# Side-chain swaps in a nanobody against a BON domain-containing protein

The surface covered by the nanobody comprised several strands and adjoining loops of a BON domain-containing protein from an unclassified Methylobacterium. Binding was never measured; all structures and outcomes here were computed predictions.

Target sequence: MAKNSSGSRGKTNPEIEPAYRALVLGKDGSLVGSVRLDSRNDEEACARAKALVDGHAIELWQGVRFIEHFPMGD

Starting nanobody: EVQLQASGGGLVQPGGSLRLSCAASGITVSDYIMSWYRQAPGKQREVVATIFFGGITRYQDSVEGRFTISRDMAKNTVYLQMNSLKPEDTAVYFCNAFDISGDGRQYWGQGTQVTVSS

Predicted structure:
Amino acid sequence: MAKNSSGSRGKTNPEIEPAYRALVLGKDGSLVGSVRLDSRNDEEACARAKALVDGHAIELWQGVRFIEHFPMGD
Amino acid sequence: EVQLQASGGGLVQPGGSLRLSCAASGITVSDYIMSWYRQAPGKQREVVATIFFGGITRYQDSVEGRFTISRDMAKNTVYLQMNSLKPEDTAVYFCNAFDISGDGRQYWGQGTQVTVSS
């Protein structure tokens, strides 16, 4: 069964993807730092960005694409 | 050398408007995340408005709907249009450029005073 054939996109998108970056946020939403993430995809990048949450919220971006905001937990 | 020159502050009555300008040299404003911060006497500096790549904007809750951040690429300048000003908006306002290309370097302009008083 060819469930995975619907978007056959193997070689058709060989473009260089922008880097993932985790923006480090202050409590008021100010930008206090950033960290480049050498991640293969959004899932891996999210896991790495979430692991960076330590006293600061983290926002994950890829180039100009916003991916997710990871709040400083309770 | 990177320079951010903030101007346009002044004394205004409540309900009034001001437009702040941040003229940049040594950087191209569209390559940076540009923000306006403010600091009132005795208080911590706080972010007011940010304009991201592609023109996405973000605002502090207390100013959303009243303030607008924008860019003019031809003049390499960032603006903060401040409408419906309140005494609580009284502060020194600073322009900031955030470089995400590595170590997260920031550049700060000198402040411009905004005073909202009757």

The target's strands presented hydrophobic L23 and W61, charged R21 and E59, and polar S34, while its loops supplied D28 through L31, G63 and V64. Numbering runs sequentially along each chain and follows no antibody scheme. The starting nanobody could not be placed reliably on the target. Each trial applied swaps to the incumbent, the best nanobody so far, and was judged against it.

## Trial 1: F52→Y

F52→Y in CDR2 left predicted binding essentially unchanged. With or without the added hydroxyl, the nanobody had no dependable placement, and the starting design remained the incumbent.

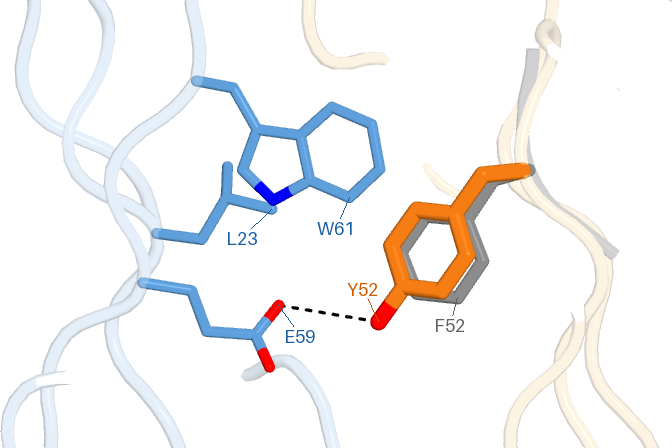
F52→Y near target L23, E59 and W61, with the old side chain in gray, the new one in orange and target residues in blue. Dashes in these pictures mark polar contacts in a single prediction; the description keeps to bonds found in a majority of the models.

## Trial 2: F53→P

F53→P in CDR2 was predicted to improve binding. A defined complex emerged, with P53 resting against target W61 and V64. Proline offers a compact nonpolar ring and restricts the backbone, either of which may have helped the loop fit this hydrophobic patch. The swap was carried forward.

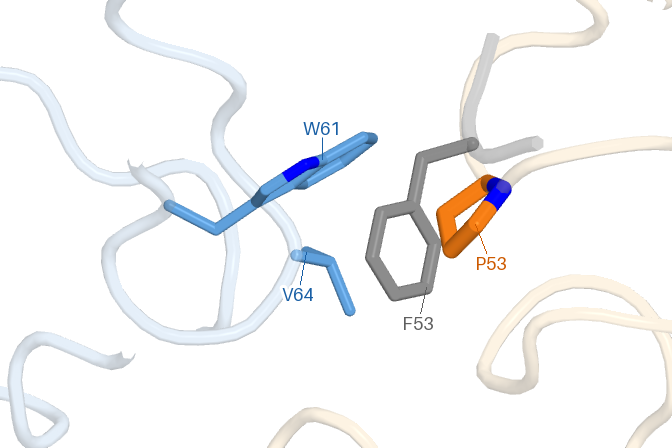
F53→P beside target W61 and V64, with the old binder laid onto the new pose.

## Trial 3: Y32→A + G54→S + I100→L + R105→N

Y32→A + G54→S + I100→L + R105→N underperformed badly in silico and was discarded. Of these binder residues, only I100 in CDR3 had made steady contact, against target L23, W61 and V64. The variant had no reliable placement. Leucine's different branching may have fitted that patch poorly, although the other swaps could have altered the loops.

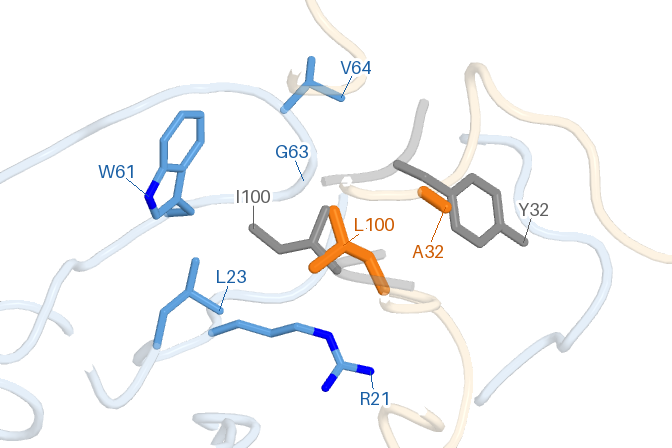
I100→L and Y32→A, shown with target R21, L23, W61, G63 and V64.

## Trial 4: I33→L + F52→L + S101→P + D103→G

With I33→L + F52→L + S101→P + D103→G, the modelled interface deteriorated sharply. Binder I33, F52 and S101 had lain against target L31, W61 and G63, respectively, while D103 grazed target R21. No defined complex remained. Lost aromatic packing or a reshaped CDR3 could have been responsible, and the incumbent stood.

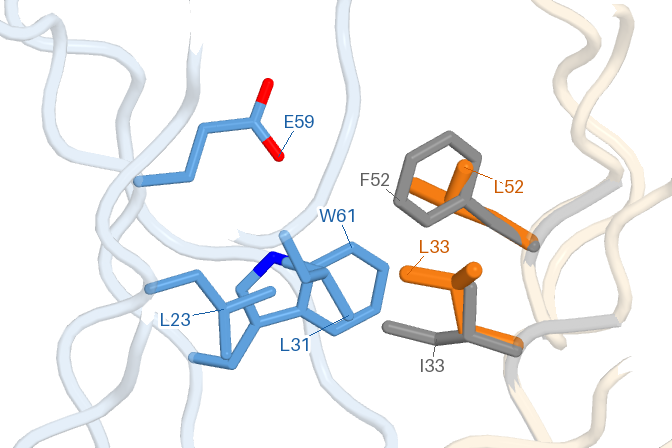
I33→L and F52→L near target L23, L31, E59 and W61, with the variant laid onto the earlier pose.

## Trial 5: R58→K + F98→L + I100→Q + S101→D

R58→K + F98→L + I100→Q + S101→D was predicted to impair binding severely and was dropped. Binder R58 had formed a salt bridge with target E59, and binder F98 had pressed against target R21, L23 and L31. These contacts, like those of I100 and S101, could no longer be assigned. Polar glutamine on a hydrophobic patch was one plausible cost among several.

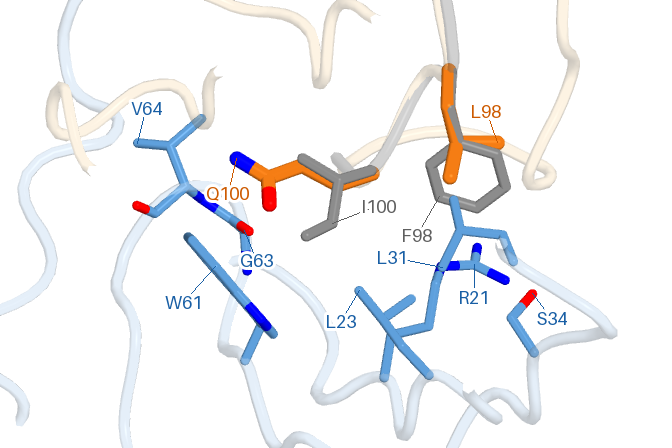
I100→Q and F98→L overlaid on the earlier pose, near target R21, L23, L31 and W61.

## Trial 6: R58→Y

R58→Y in CDR2 greatly underperformed the incumbent in silico. Neutral tyrosine could not reproduce the salt bridge to target E59, and the nanobody's position became uncertain. This incumbent apparently depended on that charge pair, and it kept its arginine.

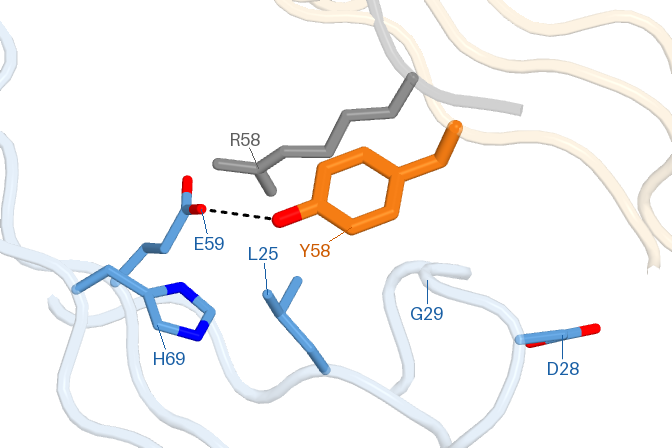
R58→Y among target L25, D28, G29, E59 and H69.

## Trial 7: F98→L

On its own, F98→L in CDR3 was predicted to diminish binding markedly and was not adopted. Phenylalanine had spanned target R21, L23 and L31, whereas the leucine variant found no settled orientation. In this background, the smaller side chain may have supplied too little packing.

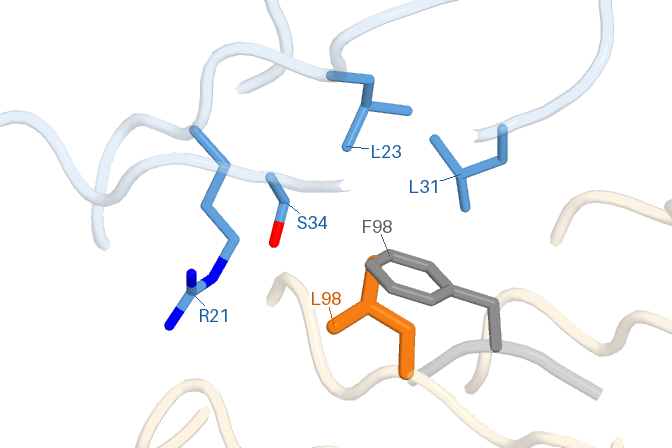
F98→L beside target R21, L23, L31 and S34.

## Trial 8: R58→H

After R58→H, the modelled interface deteriorated substantially, so the incumbent was retained. Histidine is shorter than arginine and mostly uncharged at neutral pH. The loss of a defined complex again suggested a need for positive charge within reach of target E59.

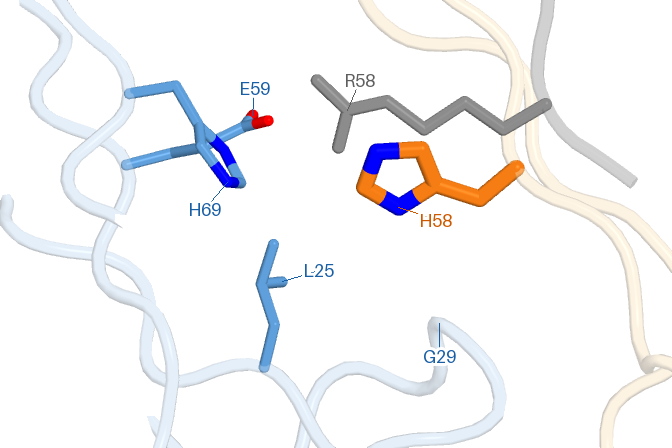
R58→H near target L25, G29, E59 and H69.

## Trial 9: G102→N

G102→N in CDR3 was predicted to impair binding and was set aside. The glycine backbone had hydrogen-bonded to target R21, but the variant could not be positioned with confidence. That bond may have required glycine's small size or conformational freedom.

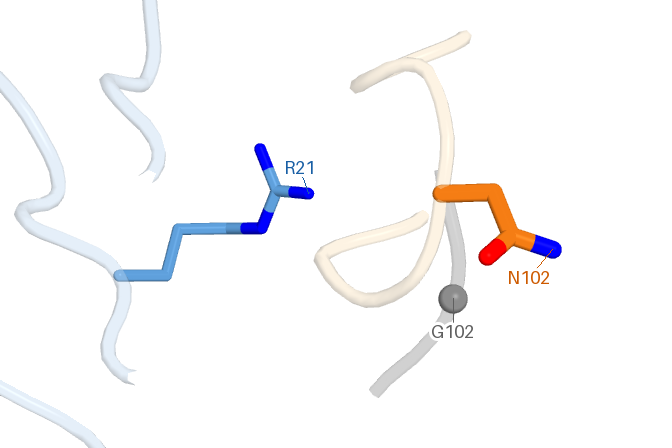
G102→N next to target R21.

## Trial 10: I33→L + F52→V + I100→R + G102→S

I33→L + F52→V + I100→R + G102→S underperformed by a wide margin in silico and was rejected. The original residues had together engaged target R21, L23, L31, W61 and V64; their replacements gave no trustworthy arrangement. Arginine at binder position 100 probably suited the hydrophobic patch poorly, but its effect was not isolated.

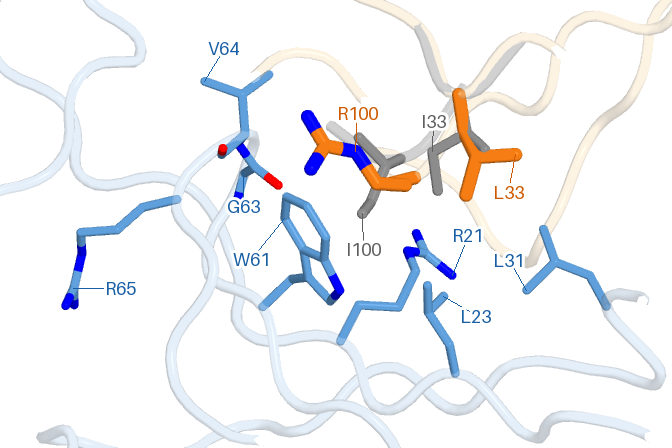
I100→R and I33→L superimposed on the earlier pose, with target L23, L31, W61 and V64.

## Trial 11: D31→A + P53→T + F98→Y + G102→I

D31→A + P53→T + F98→Y + G102→I was predicted to diminish binding greatly, leaving the incumbent in place. Binder D31 had only brushed target V64, but the other swaps changed the proline against target W61 and V64, the ring against L23 and L31, and the glycine bonded to R21. Any of these could have cost the complex its defined geometry.

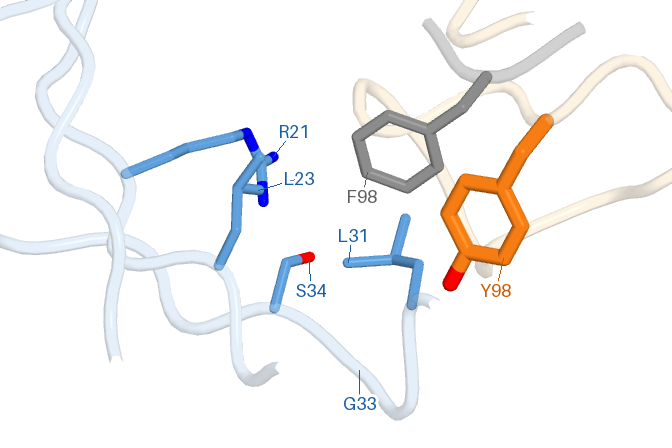
F98→Y with target R21, L23, L31, G33 and S34.

## Trial 12: R58→Y + F98→W + D103→W + G104→W

R58→Y + F98→W + D103→W + G104→W made the modelled interface deteriorate severely and was not kept. It removed the salt bridge to target E59 and introduced bulky tryptophans near target R21, which binder F98 had contacted and D103 and G104 had skimmed. Both charge loss and crowding could explain why no clear placement remained.

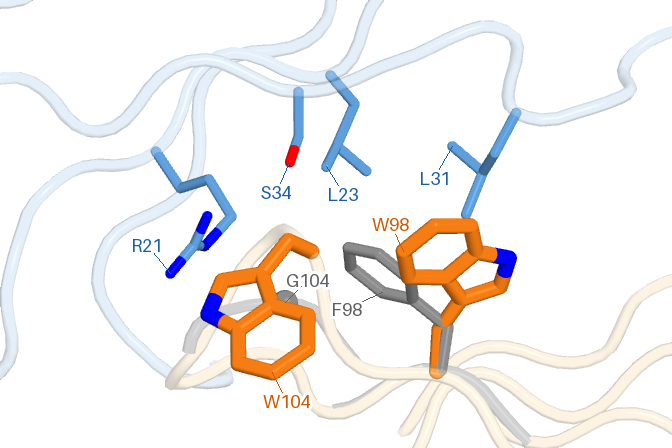
F98→W and G104→W laid onto the earlier pose, near target R21, L23, L31 and S34.

## Trial 13: Y32→N + F52→Y + I56→R + F98→L

Y32→N + F52→Y + I56→R + F98→L was predicted to boost binding strongly and became the incumbent. Where binder I56 had made no steady contact, R56 formed a salt bridge with target E59, taking over from R58. Y52 preserved the packing against target W61, and L98 kept target L23 and L31 but relinquished R21. Position 32 had no persistent contact before or after. Elsewhere, binder I33 reached target W61, I100 reached target R21, and framework Y37 hydrogen-bonded to the backbone of target L31.

The relocated salt bridge was a plausible contributor, but no variant isolated it. F52→Y alone had been neutral and F98→L alone strongly unfavorable, so their value may have depended on the surrounding sequence.

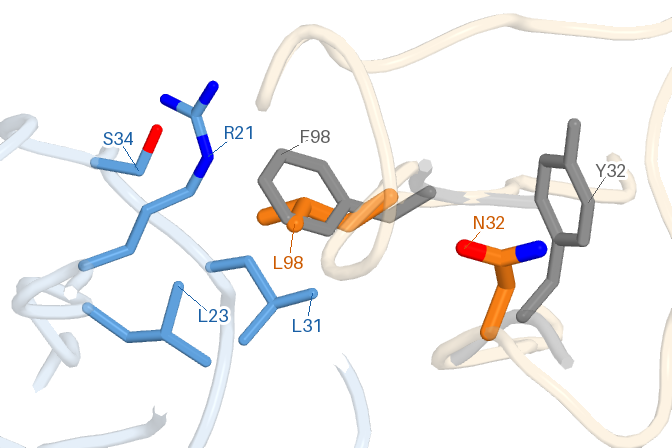
F98→L and Y32→N, shown with target R21, L23, L31 and S34.

## Trial 14: P53→T

P53→T heavily underperformed the new incumbent in silico. Threonine still touched target V64 and added a hydrogen bond to its backbone, but lost target W61. The new bond apparently could not compensate for proline's packing or rigidity, and P53 stayed.

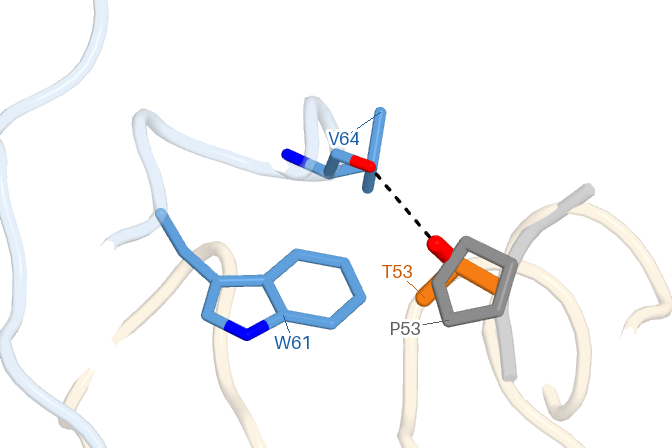
P53→T beside target W61 and V64.

## Trial 15: G104→R

G104→R in CDR3 was predicted to impair binding greatly and was discarded. In this incumbent, the G104 backbone hydrogen-bonded to target S34; with arginine, the binding geometry was unresolved. A side chain here may have crowded the target or distorted the loop.

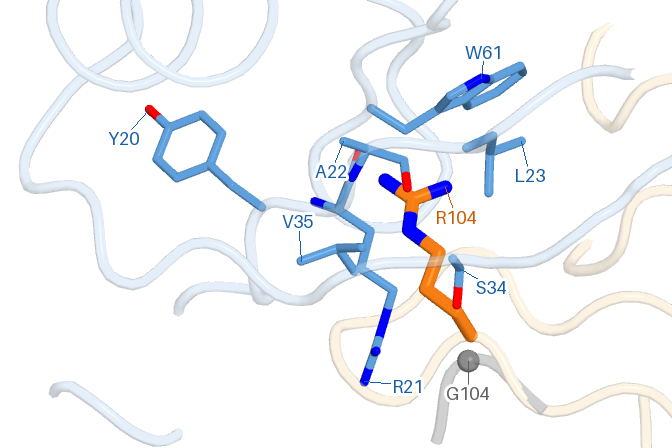
G104→R overlaid on the earlier pose, near target R21, L23, S34 and W61.

## Trial 16: G104→D

With G104→D, the modelled interface also deteriorated sharply, and glycine was retained. Aspartate might in principle have paired with target R21, yet neither a reliable complex nor the bond to target S34 was recovered. Similar results with opposite charges pointed toward a constraint of space or backbone shape.

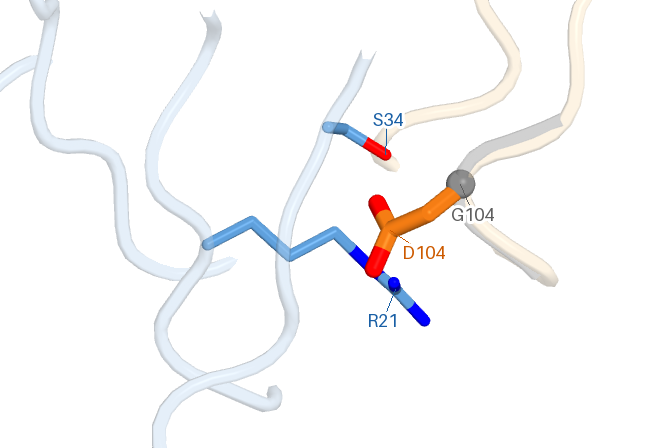
G104→D laid onto the earlier pose, with target R21 and S34.

## Trial 17: S35→A

S35→A in CDR1 was predicted to diminish binding and was dropped. Serine had made only glancing contact with target L31, and alanine made no steady contact. Binder I33 and Q106 also lost their packing against L31, and I100 lost target R21. The hydroxyl may therefore have helped organize neighboring binder residues.

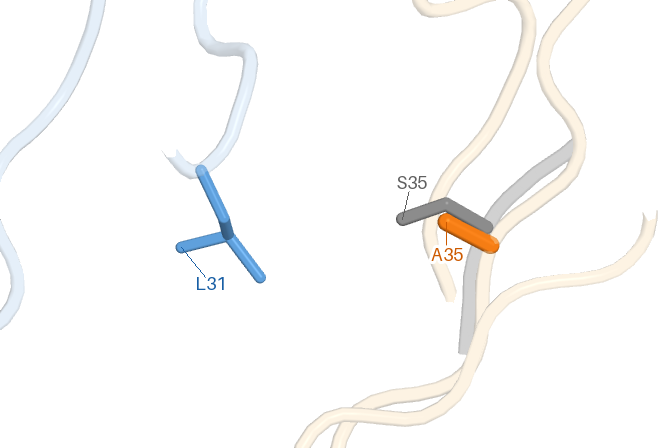
S35→A next to target L31.

## Trial 18: G104→N

G104→N underperformed severely in silico, and the incumbent held. The complex containing the backbone bond to target S34 again gave way to an uncertain placement. Because asparagine is neutral, the result strengthened the inference that this position needed glycine itself.

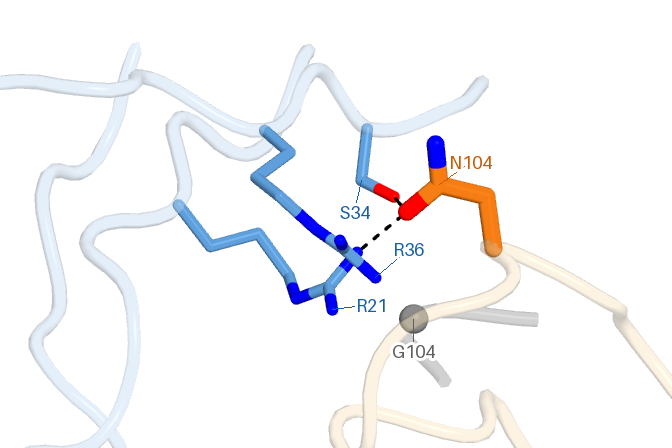
G104→N near target R21, S34 and R36.

## Trial 19: R58→Y

R58→Y, repeated on the current incumbent, was predicted to improve binding greatly and was kept. R58 had by now merely grazed target G29, whereas Y58 lay against it and hydrogen-bonded to the backbone of target D28. Binder Q106 gained a hydrogen bond to the backbone of target V32, although I33 lost target W61 and I100 lost target L23.

The contrast with trial 6 probably reflected R56. With target E59 already paired, position 58 could give up its charge and lay a flat ring against the glycine of the target loop.

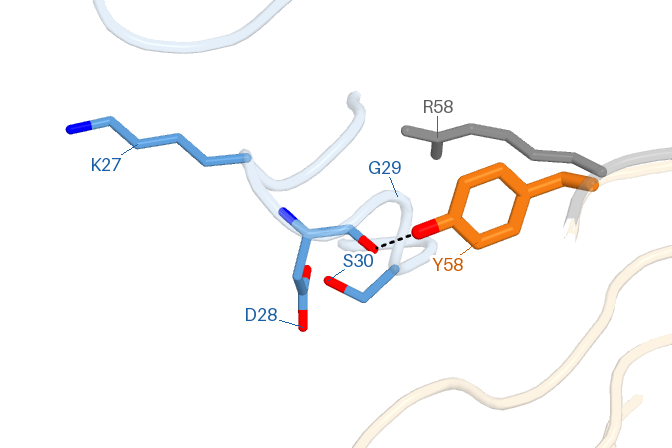
R58→Y beside target K27, D28, G29 and S30.

## The design carrying Y32→N + F52→Y + F53→P + I56→R + R58→Y + F98→L

The best design combined the swaps from trials 2, 13 and 19. It far outperformed the starting nanobody in silico, and its interface was predicted with confidence.

Final nanobody: EVQLQASGGGLVQPGGSLRLSCAASGITVSDNIMSWYRQAPGKQREVVATIYPGGRTYYQDSVEGRFTISRDMAKNTVYLQMNSLKPEDTAVYFCNALDISGDGRQYWGQGTQVTVSS

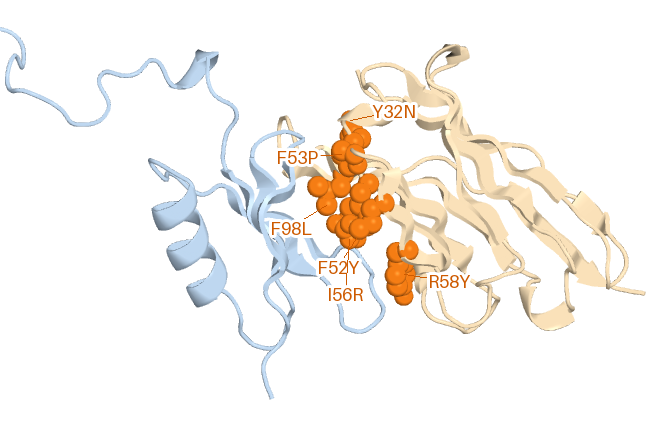
The whole final complex, with the target in pale blue, the binder in pale orange and side chains that differ from the start as orange spheres.

The predictions favored nonpolar and aromatic side chains over the target's hydrophobic residues. Binder P53 covered target W61 and V64, aromatic Y52 met W61, and branched I100 lay against W61 and R21. Binder I33 and L98 covered target L23 and L31, while D31 and S101 added contacts with target V64 and G63.

Around this core, the predictions favored an arginine paired with target E59, supplied from binder position 56, and with that in place a tyrosine at 58 against target D28 and G29. Binder Y37 and Q106 offered hydrogen bonds to the target backbone around L31, and framework V47 rested against target D28 through S30. Glycines at binder positions 102 and 104 bonded through their backbones to target R21 and S34.

The modelled results argued against replacing those glycines, exchanging P53 for threonine, removing the hydroxyl of binder S35, or leaving target E59 without a positive partner. Swaps at binder I33 and I100 were disfavored only in combinations, so their individual requirements remained uncertain.